# Designing a minibinder for translation initiation factor IF-3

The target is translation initiation factor IF-3 from Actinomycetota.

Target sequence: MSTEPRINDRIRVPEVRLIGYDGEQLGVTAIDKALKLSEEIGLDLVEISPDANPPVCKIMDFGKYKYEIAQKAREARQNQTHIVVKEMRLRPNIEPHDYETKRNHIERFLLGGDKVKVTIQFRGREQSRPELGYRLLQKLAEELAEVSLVEFAPKQEGRNMTMVLGPAKKPGSAKKAAPKAPAVPK

Starting binder sequence: GEEEEEDFTDEEWDLLTEAKMAYIMFIIFRRKADYDGDDDYYKDAYYFYKLYRKLMKELRRRIRERRR

This is the structural model for those sequences.
Amino acid sequence: MSTEPRINDRIRVPEVRLIGYDGEQLGVTAIDKALKLSEEIGLDLVEISPDANPPVCKIMDFGKYKYEIAQKAREARQNQTHIVVKEMRLRPNIEPHDYETKRNHIERFLLGGDKVKVTIQFRGREQSRPELGYRLLQKLAEELAEVSLVEFAPKQEGRNMTMVLGPAKKPGSAKKAAPKAPAVPK
Amino acid sequence: GEEEEEDFTDEEWDLLTEAKMAYIMFIIFRRKADYDGDDDYYKDAYYFYKLYRKLMKELRRRIRERRR
């Protein structure tokens, strides 16, 4: 499990590969010298690659870096649009609590700017009652009408009935929801 | 882990440094998001994870071309 980086006195190795404030490669440097250099200019010593041998550290104002790069990330998200189609599956006999949970997820996706493909899966004798799926999808579309529009009306395709909802037309009425970040890689 | 005996160019070291910093930011915001359940922190984490992957892809491409 990855953890927050070690900074300053939390770095407990005898030597580091040191990168200076301006990006200069200072080479393999004793930890006490690296700490002294960072203290002399009032900056942090940040262990950016603990798995390297020796670990790689950079002298930087870590607080300022975090603030500035987060602002840049948010600006980049606002200047970029992308359309993701999320898929949600329901049974025609879905229980009310499960229905509300799925409706809330669909609402969040739509507010985030994603399209949602909603599929009713019929099984066994449920296939003789397609009107139940149609009614469920109509109910869902009506309940989400303020945040959505129906891009593709409910359509039976074999054992499935599928509807596609897109975000409402008014740009200021929806907030984008990001997909959850992936788990920390290896 | 990484191969620490690499003779990276200054530009390759810069890319690696930027990638590692992006990965650190991904970890920081993912942990905040998990603790608070705040969608904005998940969005921040996702942005940095994508940046990390982009920078590492470019680094590997440059290493391959330098070694040709």
């Amino acid at each position: 499990m990855s953890t927050e980086p070690r900074i300053n006195d939390r770095i407990r190795v005898p030597e580091v590969r040191l990168i200076g404030y301006d990006g200069e490669q200072l080479g393999v440097t004793a930890i006490d010298k690296a700490l002294k250099l960072s203290e002399e200019i009032g900056l942090d010593l940040v262990e950016i690659s603990p798995d390297a041998n020796p670990p790689v550290c950079k002298i930087m104002d870590f607080g300022k870096y975090k603030y500035e790069i987060a602002q840049k990330a948010r600006e980049a998200r606002q200047n970029q649009t992308h359309i993701v189609v999320k898929e949600m599956r329901l049974r025609p006999n879905i229980e009310p609590h499960d229905y509300e949970t799925k409706r809330n997820h669909i609402e969040r996706f739509l507010l985030g700017g994603d399209k949602v493909k909603v599929t009713i899966q019929f099984r066994g004798r449920e296939q003789s009652r397609p009107e139940l799926g149609y009614r469920l999808l109509q109910k869902l579309a009506e309940e989400l009408a303020e945040v959505s529009l129906v891009e593709f009306a409910p359509k039976q395709e074999g054992r499935n009935m599928t509807m596609v909802l897109g975000p409402a037309k008014k740009p200021g009425s929806a907030k984008k929801a990001a997909p959850k970040a992936p788990a920390v890689p290896k | 882990g990484e191969e620490e005996e690499e003779d990276f160019t200054d530009e390759e070291w810069d890319l690696l440094t930027e990638a590692k910093m992006a990965y650190i930011m991904f970890i920081i915001f993912r942990r905040k998001a998990d603790y608070d359940g705040d969608d904005d922190y998940y969005k921040d984490a996702y942005y940095f994870y994508k940046l990390y992957r982009k920078l590492m892809k470019e680094l590997r491409r440059r290493i391959r071309e330098r070694r040709r």

All structures and outcomes here are computed predictions, and none comes from a binding experiment.

## Round 1

The binder substitutions p.Lys20Val, p.Met25Val and p.Asp40Glu give a design far inferior to the start by the score. In the starting binder's first helix, Lys20 lies against target Ile48 and Ser49, while Met25 reaches target Tyr65, Lys66 and Ile69. Asp40, in the second helix, only grazes target Arg77.

The variant cannot be placed reliably on the target. Valine is short and a poor helix former, so two of them may cost both reach and stability, although no single substitution can be blamed. The start remains the running best.

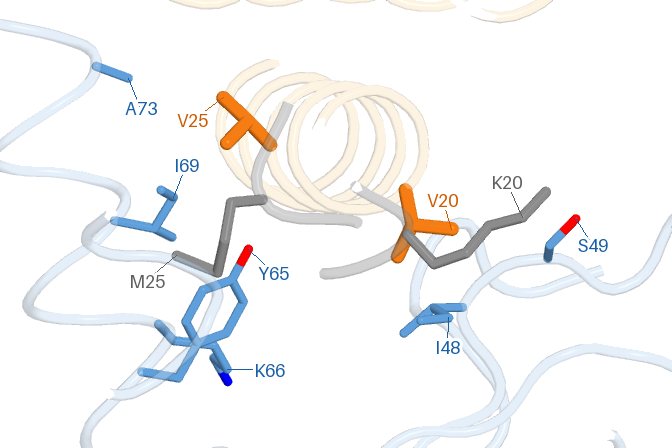
Binder p.Lys20Val and p.Met25Val near target Ile48, Ser49, Tyr65, Lys66 and Ile69, with old side chains gray, new ones orange and target residues blue. Only one of the repeated predictions is pictured each time, with dashes for its possible hydrogen bonds; the description keeps to bonds found in a majority of the models.

## Round 2

With p.Phe26Ala, p.Phe29Tyr and p.Ala45Val, the design is level with the running best by the score. Binder positions 26 and 45 make no lasting target contact before or after. Tyr29 rests on target Ala70 as Phe29 did, so the added hydroxyl seems to be tolerated. The binder settles a little differently, and the substitutions are not kept.

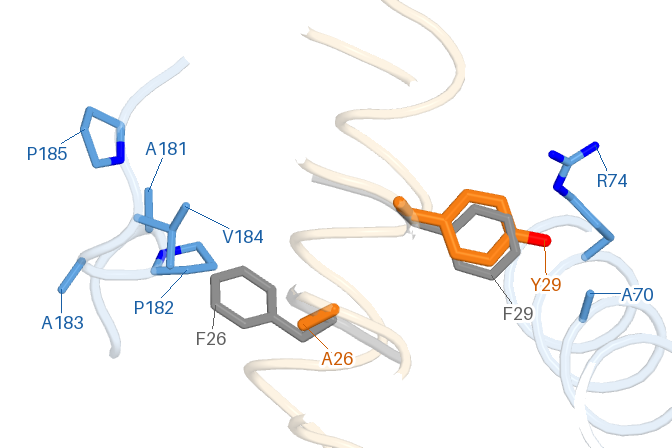
Binder p.Phe29Tyr and p.Phe26Ala, with target Ala70, Arg74 and Ala181 through Pro185.

## Round 3

Combining p.Trp13Asp, p.Tyr23Leu and p.Phe26Ile proves far inferior by the score. Of these first-helix residues, only Trp13 has consistent target partners, Arg17 and Gln25. Aspartate could in principle pair with that arginine, but it gives up a broad packing surface, and no dependable complex is predicted. The other two substitutions might also disturb the binder's fold. All three are dropped.

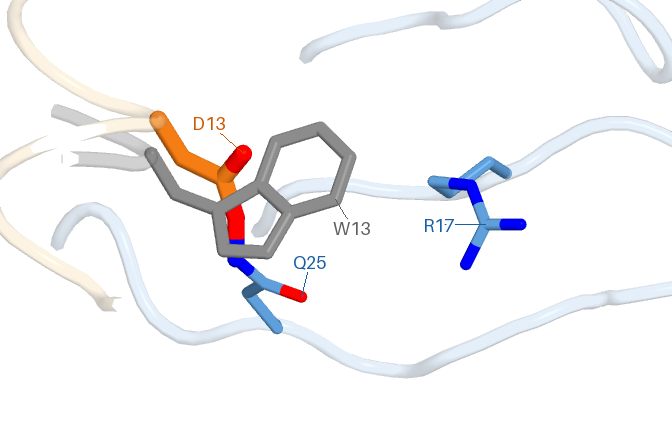
Binder p.Trp13Asp beside target Arg17 and Gln25.

## Round 4

The set p.Met21Tyr, p.Asp39Trp and p.Tyr46Gln is far inferior to the running best by the score. Binder Met21 sits in a hydrophobic patch formed by target Ile48, Met60, Phe62 and Tyr65, whereas positions 39 and 46 are off the interface.

The variant's placement is too uncertain to read contacts from. A rigid ring with a polar tip may not fit where flexible methionine does, but that is an inference from a triple change, which is discarded.

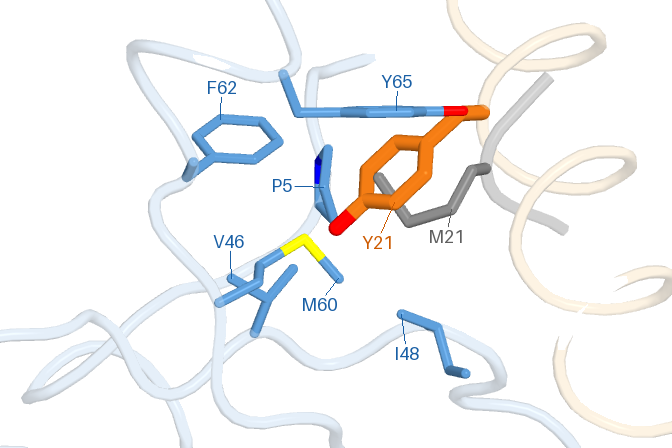
Binder p.Met21Tyr among target Pro5, Val46, Ile48, Met60, Phe62 and Tyr65.

## Round 5

On its own, p.Glu4Arg is neither superior nor inferior by the score. This position in the binder's N-terminal loop has no stable target partner with either charge. The binder moves somewhat: its Phe26 picks up target Pro179, and its Ile28 loses target Phe62. The charge here appears to matter little, and Glu4 stays.

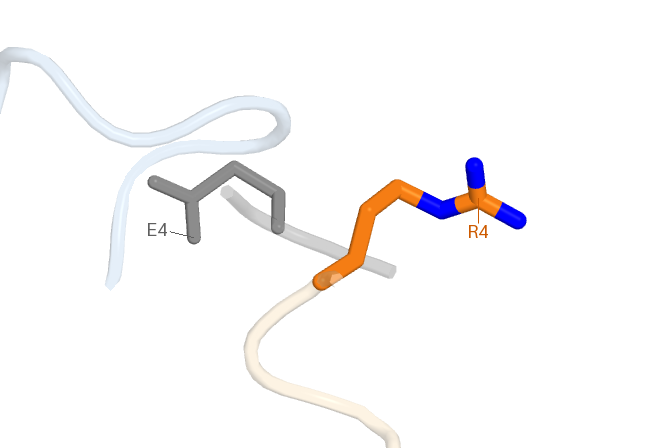
Binder p.Glu4Arg, with the old binder laid onto the new pose and no target residue near enough to draw.

## Round 6

The single substitution p.Met21Leu makes the design far superior by the score. Leucine keeps methionine's contacts with target Ile48, Met60 and Tyr65. Target Phe62 drops out of contact with both this residue and binder Ile28.

Extra contacts therefore do not explain the gain. Leucine is hydrophobic, favors helices and has fewer rotatable bonds than methionine, so it may fill this patch more snugly and with less freedom to lose. This design becomes the running best.

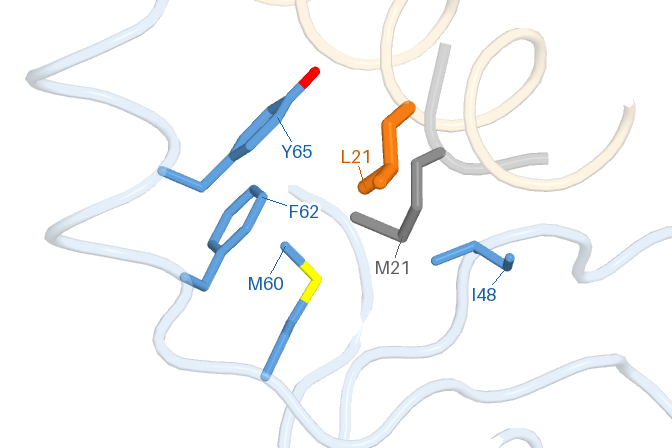
Binder p.Met21Leu with target Ile48, Met60, Phe62 and Tyr65.

## Round 7

Next come p.Leu21Val, p.Asp34Asn and p.Lys43Asn, which together are far inferior by the score. Binder Leu21 touches target Ile48, Met60 and Tyr65, Lys43 lies along target Arg77, and Asp34 has no regular partner.

No trustworthy arrangement emerges for the variant. Valine is shorter than leucine and branches next to the backbone, so it may fall short of the patch. Shortening Lys43 could contribute too. The running best is unchanged.

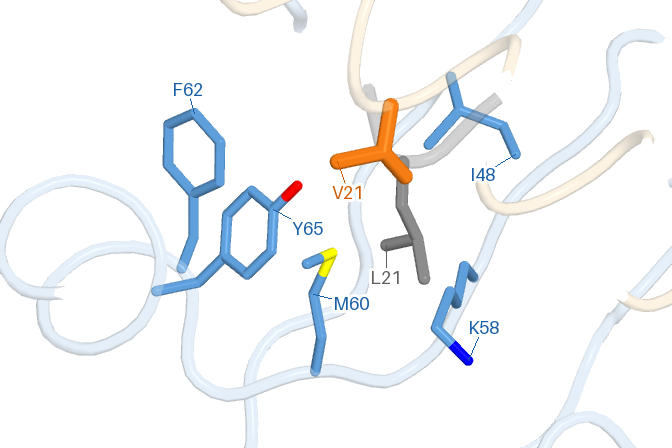
Binder p.Leu21Val facing target Ile48, Lys58, Met60, Phe62 and Tyr65.

## Round 8

By the score, p.Ile24His alone is far inferior to the running best. Binder Ile24, about one helical turn from Leu21, nestles against target Pro5, Ile48 and Phe62. Histidine keeps the first two, loses Phe62 and forms a hydrogen bond to the backbone of target Ile48. Binder Trp13 also gains target Val56.

The likely lesson is that one hydrogen bond does not repay the cost of putting a polar ring into a greasy site. Ile24 is retained.

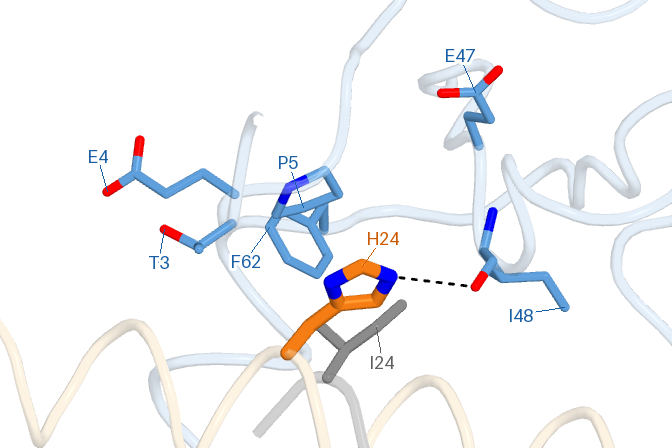
Binder p.Ile24His with target Thr3, Glu4, Pro5, Glu47, Ile48 and Phe62.

## Round 9

A variant carrying p.Trp13Arg, p.Asp14Asn and p.Gly37His comes out inferior by the score. Binder Arg13 still touches target Gln25, but it replaces tryptophan's packing against target Arg17 with a nearby positive charge. Binder Asn14 skims target Gly23 and Gln25, where aspartate skimmed only Gly23, and loop position 37 stays clear of the target.

The binder also repositions. Repulsion between the arginines is a plausible cause of the loss, though it is not isolated. Nothing carries forward.

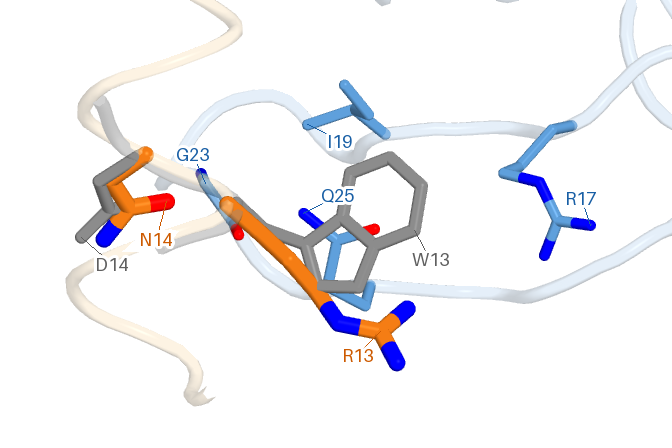
Binder p.Trp13Arg and p.Asp14Asn near target Arg17, Ile19, Gly23 and Gln25.

## Round 10

Taken together, p.Trp13Met, p.Asp14Asn and p.Ile28Met are superior by the score. Binder Met13 trades target Arg17 for hydrophobic Ile19 while keeping Gln25. Target Gln25 now also hydrogen-bonds to binder Asp10 and the backbone of binder Phe8, perhaps because the slimmer side chain lets them approach. Further along the helix, Met28 reaches target Thr3 as well as Glu4, which isoleucine already touched.

Binder Asn14 makes no persistent contact here and was also present in round 9, so the methionines are the likelier contributors. All three substitutions enter the running best.

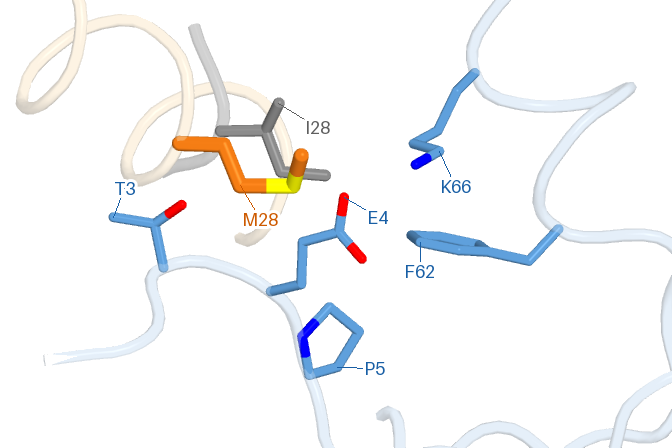
Binder p.Ile28Met with target Thr3, Glu4, Pro5, Phe62 and Lys66.

## Round 11

Adding p.Glu3Asp, p.Ala22Leu and p.Arg68Gln yields a design superior to the running best by the score. Binder Ala22 only brushes target Tyr65, whereas the longer Leu22 meets target Ile69, extending the hydrophobic contact along the target's helix.

Positions 3 and 68, at the binder's ends, have no regular partners in either form. That makes leucine the most natural explanation, although the binder's placement changes as well and the substitutions are not tested separately. All three are kept.

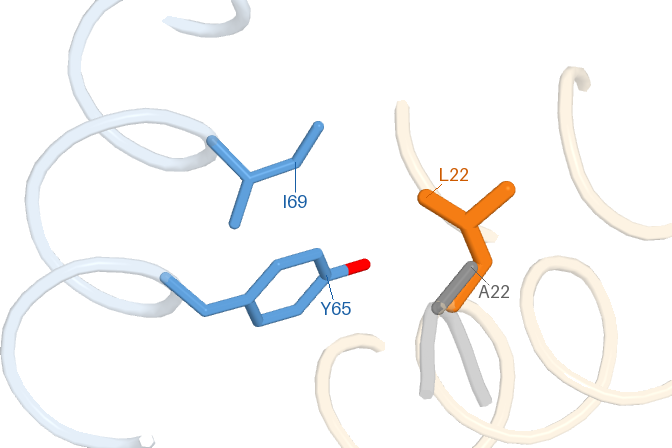
Binder p.Ala22Leu next to target Tyr65 and Ile69.

## Round 12

The score is essentially unchanged by p.Glu6Trp, p.Asp40Asn and p.Phe48Leu. In the binder's loop, Trp6 exchanges glutamate's salt bridge to target Arg17 for packing with target Arg17, Ala52 and Val56. Binder Asn40 stays against target Arg77 but loses aspartate's salt bridge, and Leu48 keeps target Ile69 while losing Ala73.

As the binder readjusts, its Lys20 gains target Ile48 and its Phe29 gains target Ala70, but its Leu22 leaves target Ile69. Gains and losses may simply cancel, and the running best stands.

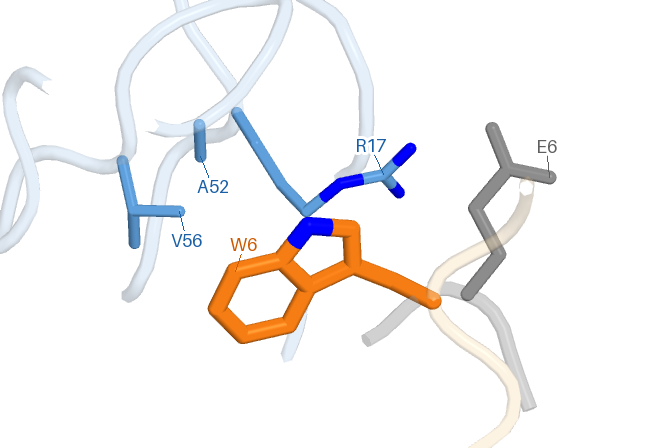
Binder p.Glu6Trp with target Arg17, Ala52 and Val56.

## Round 13

With p.Glu18Ile, p.Met28Ile and p.Tyr47Phe, the result is far inferior by the score. Beforehand, binder Glu18 lightly touches target Tyr65, Met28 contacts target Thr3 and Glu4, and Tyr47 lies across target Lys72, Ala73 and Ala76.

The prediction finds no convincing complex afterward. Earlier designs dock with Ile28, so that reversal alone seems an unlikely cause. Losing the charge at 18 or the hydroxyl at 47 may matter, but the contacts do not settle it. The set is dropped.

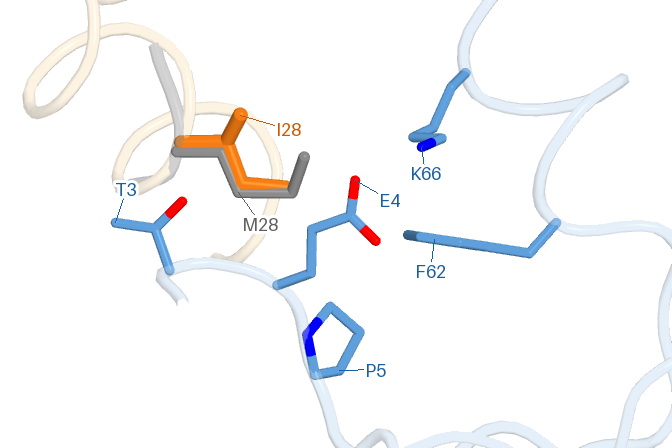
Binder p.Met28Ile, with the variant laid onto the earlier design's pose, near target Thr3, Glu4, Pro5, Phe62 and Lys66.

## Round 14

Three second-helix substitutions, p.Asp39Ser, p.Phe48Tyr and p.Tyr49Trp, leave the design inferior by the score. Binder Tyr48 touches target Ile69 and Ala73 just as phenylalanine does, and positions 39 and 49 form no lasting contacts either way.

The binder sits differently, but the contacts offer no clear explanation. A hydroxyl beside nonpolar residues is one possible cost. The running best keeps Asp39, Phe48 and Tyr49.

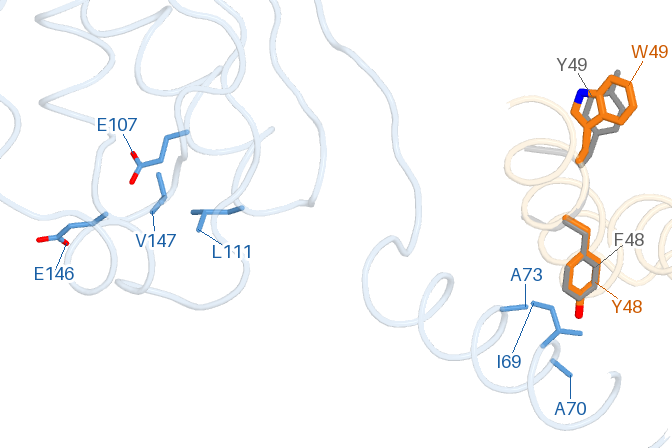
Binder p.Phe48Tyr and p.Tyr49Trp, with target Ile69, Ala70, Ala73, Glu107, Leu111, Glu146 and Val147.

## Round 15

The combination of p.Lys20Gly, p.Phe26Ser and p.Arg31Tyr is far inferior by the score. Binder Lys20 rests on target Ser49, while glycine manages only a faint contact with target Ile48. Binder Tyr31 gives up arginine's contact with target Thr3 and merely grazes Glu4. Position 26 remains off the interface.

The binder moves, its Asn14 losing target Gly23 and its Met28 losing target Thr3 and Glu4. Glycine and serine may loosen the first helix, which would fit losses spread along its length. These substitutions are not adopted.

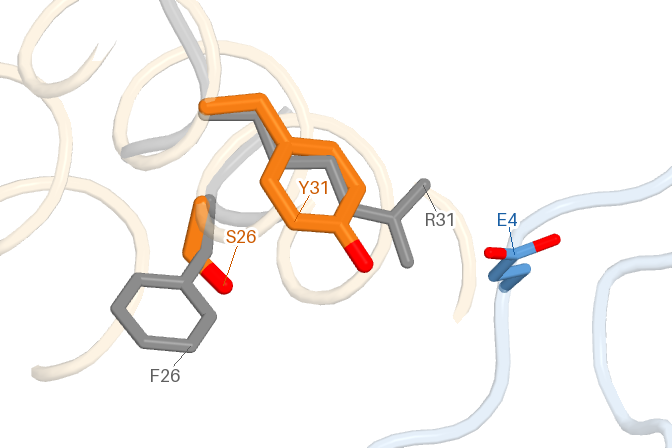
Binder p.Arg31Tyr and p.Phe26Ser near target Glu4, with the old binder laid onto the new pose.

## The final design

The best design overall comes from round 11. It is far superior to the start by the score, and its interface is predicted with confidence. It carries p.Glu3Asp, p.Trp13Met, p.Asp14Asn, p.Met21Leu, p.Ala22Leu, p.Ile28Met and p.Arg68Gln.

Final binder sequence: GEDEEEDFTDEEMNLLTEAKLLYIMFIMFRRKADYDGDDDYYKDAYYFYKLYRKLMKELRRRIRERRQ

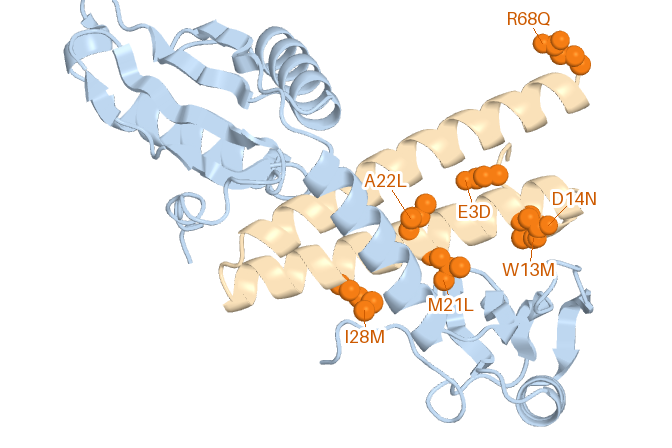
The whole final complex, with the target pale blue, the binder pale orange and side chains that differ from the start as orange spheres.

## What this target wants from a binder

The predictions favor a first helix with an aliphatic face. The firmest evidence, from single substitutions, supports binder Leu21 against target Ile48, Met60 and Tyr65, and binder Ile24 against target Pro5 and Ile48. Binder Thr17 and Met25 flank this core. Combined substitutions also support Met13 at target Ile19, Leu22 at target Ile69 and Met28 at target Thr3 and Glu4.

The binder's second helix lays aromatic Tyr47 and Phe48 along the target helix around Ala73. Polar contacts line the edges: binder Asp40 and Asp44 pair with target Arg77, binder Glu6 pairs with target Arg17, and binder Asp10 and the Phe8 backbone hydrogen-bond to target Gln25. The salt bridges at 6 and 40 appear replaceable when packing is gained.

Above all, the predictions argue against histidine at binder position 24, even with its hydrogen bond. More tentatively, because these changes came in groups, they disfavor tyrosine or valine at 21, either charge at 13, and valine or glycine in place of the long side chains at 20 and 25.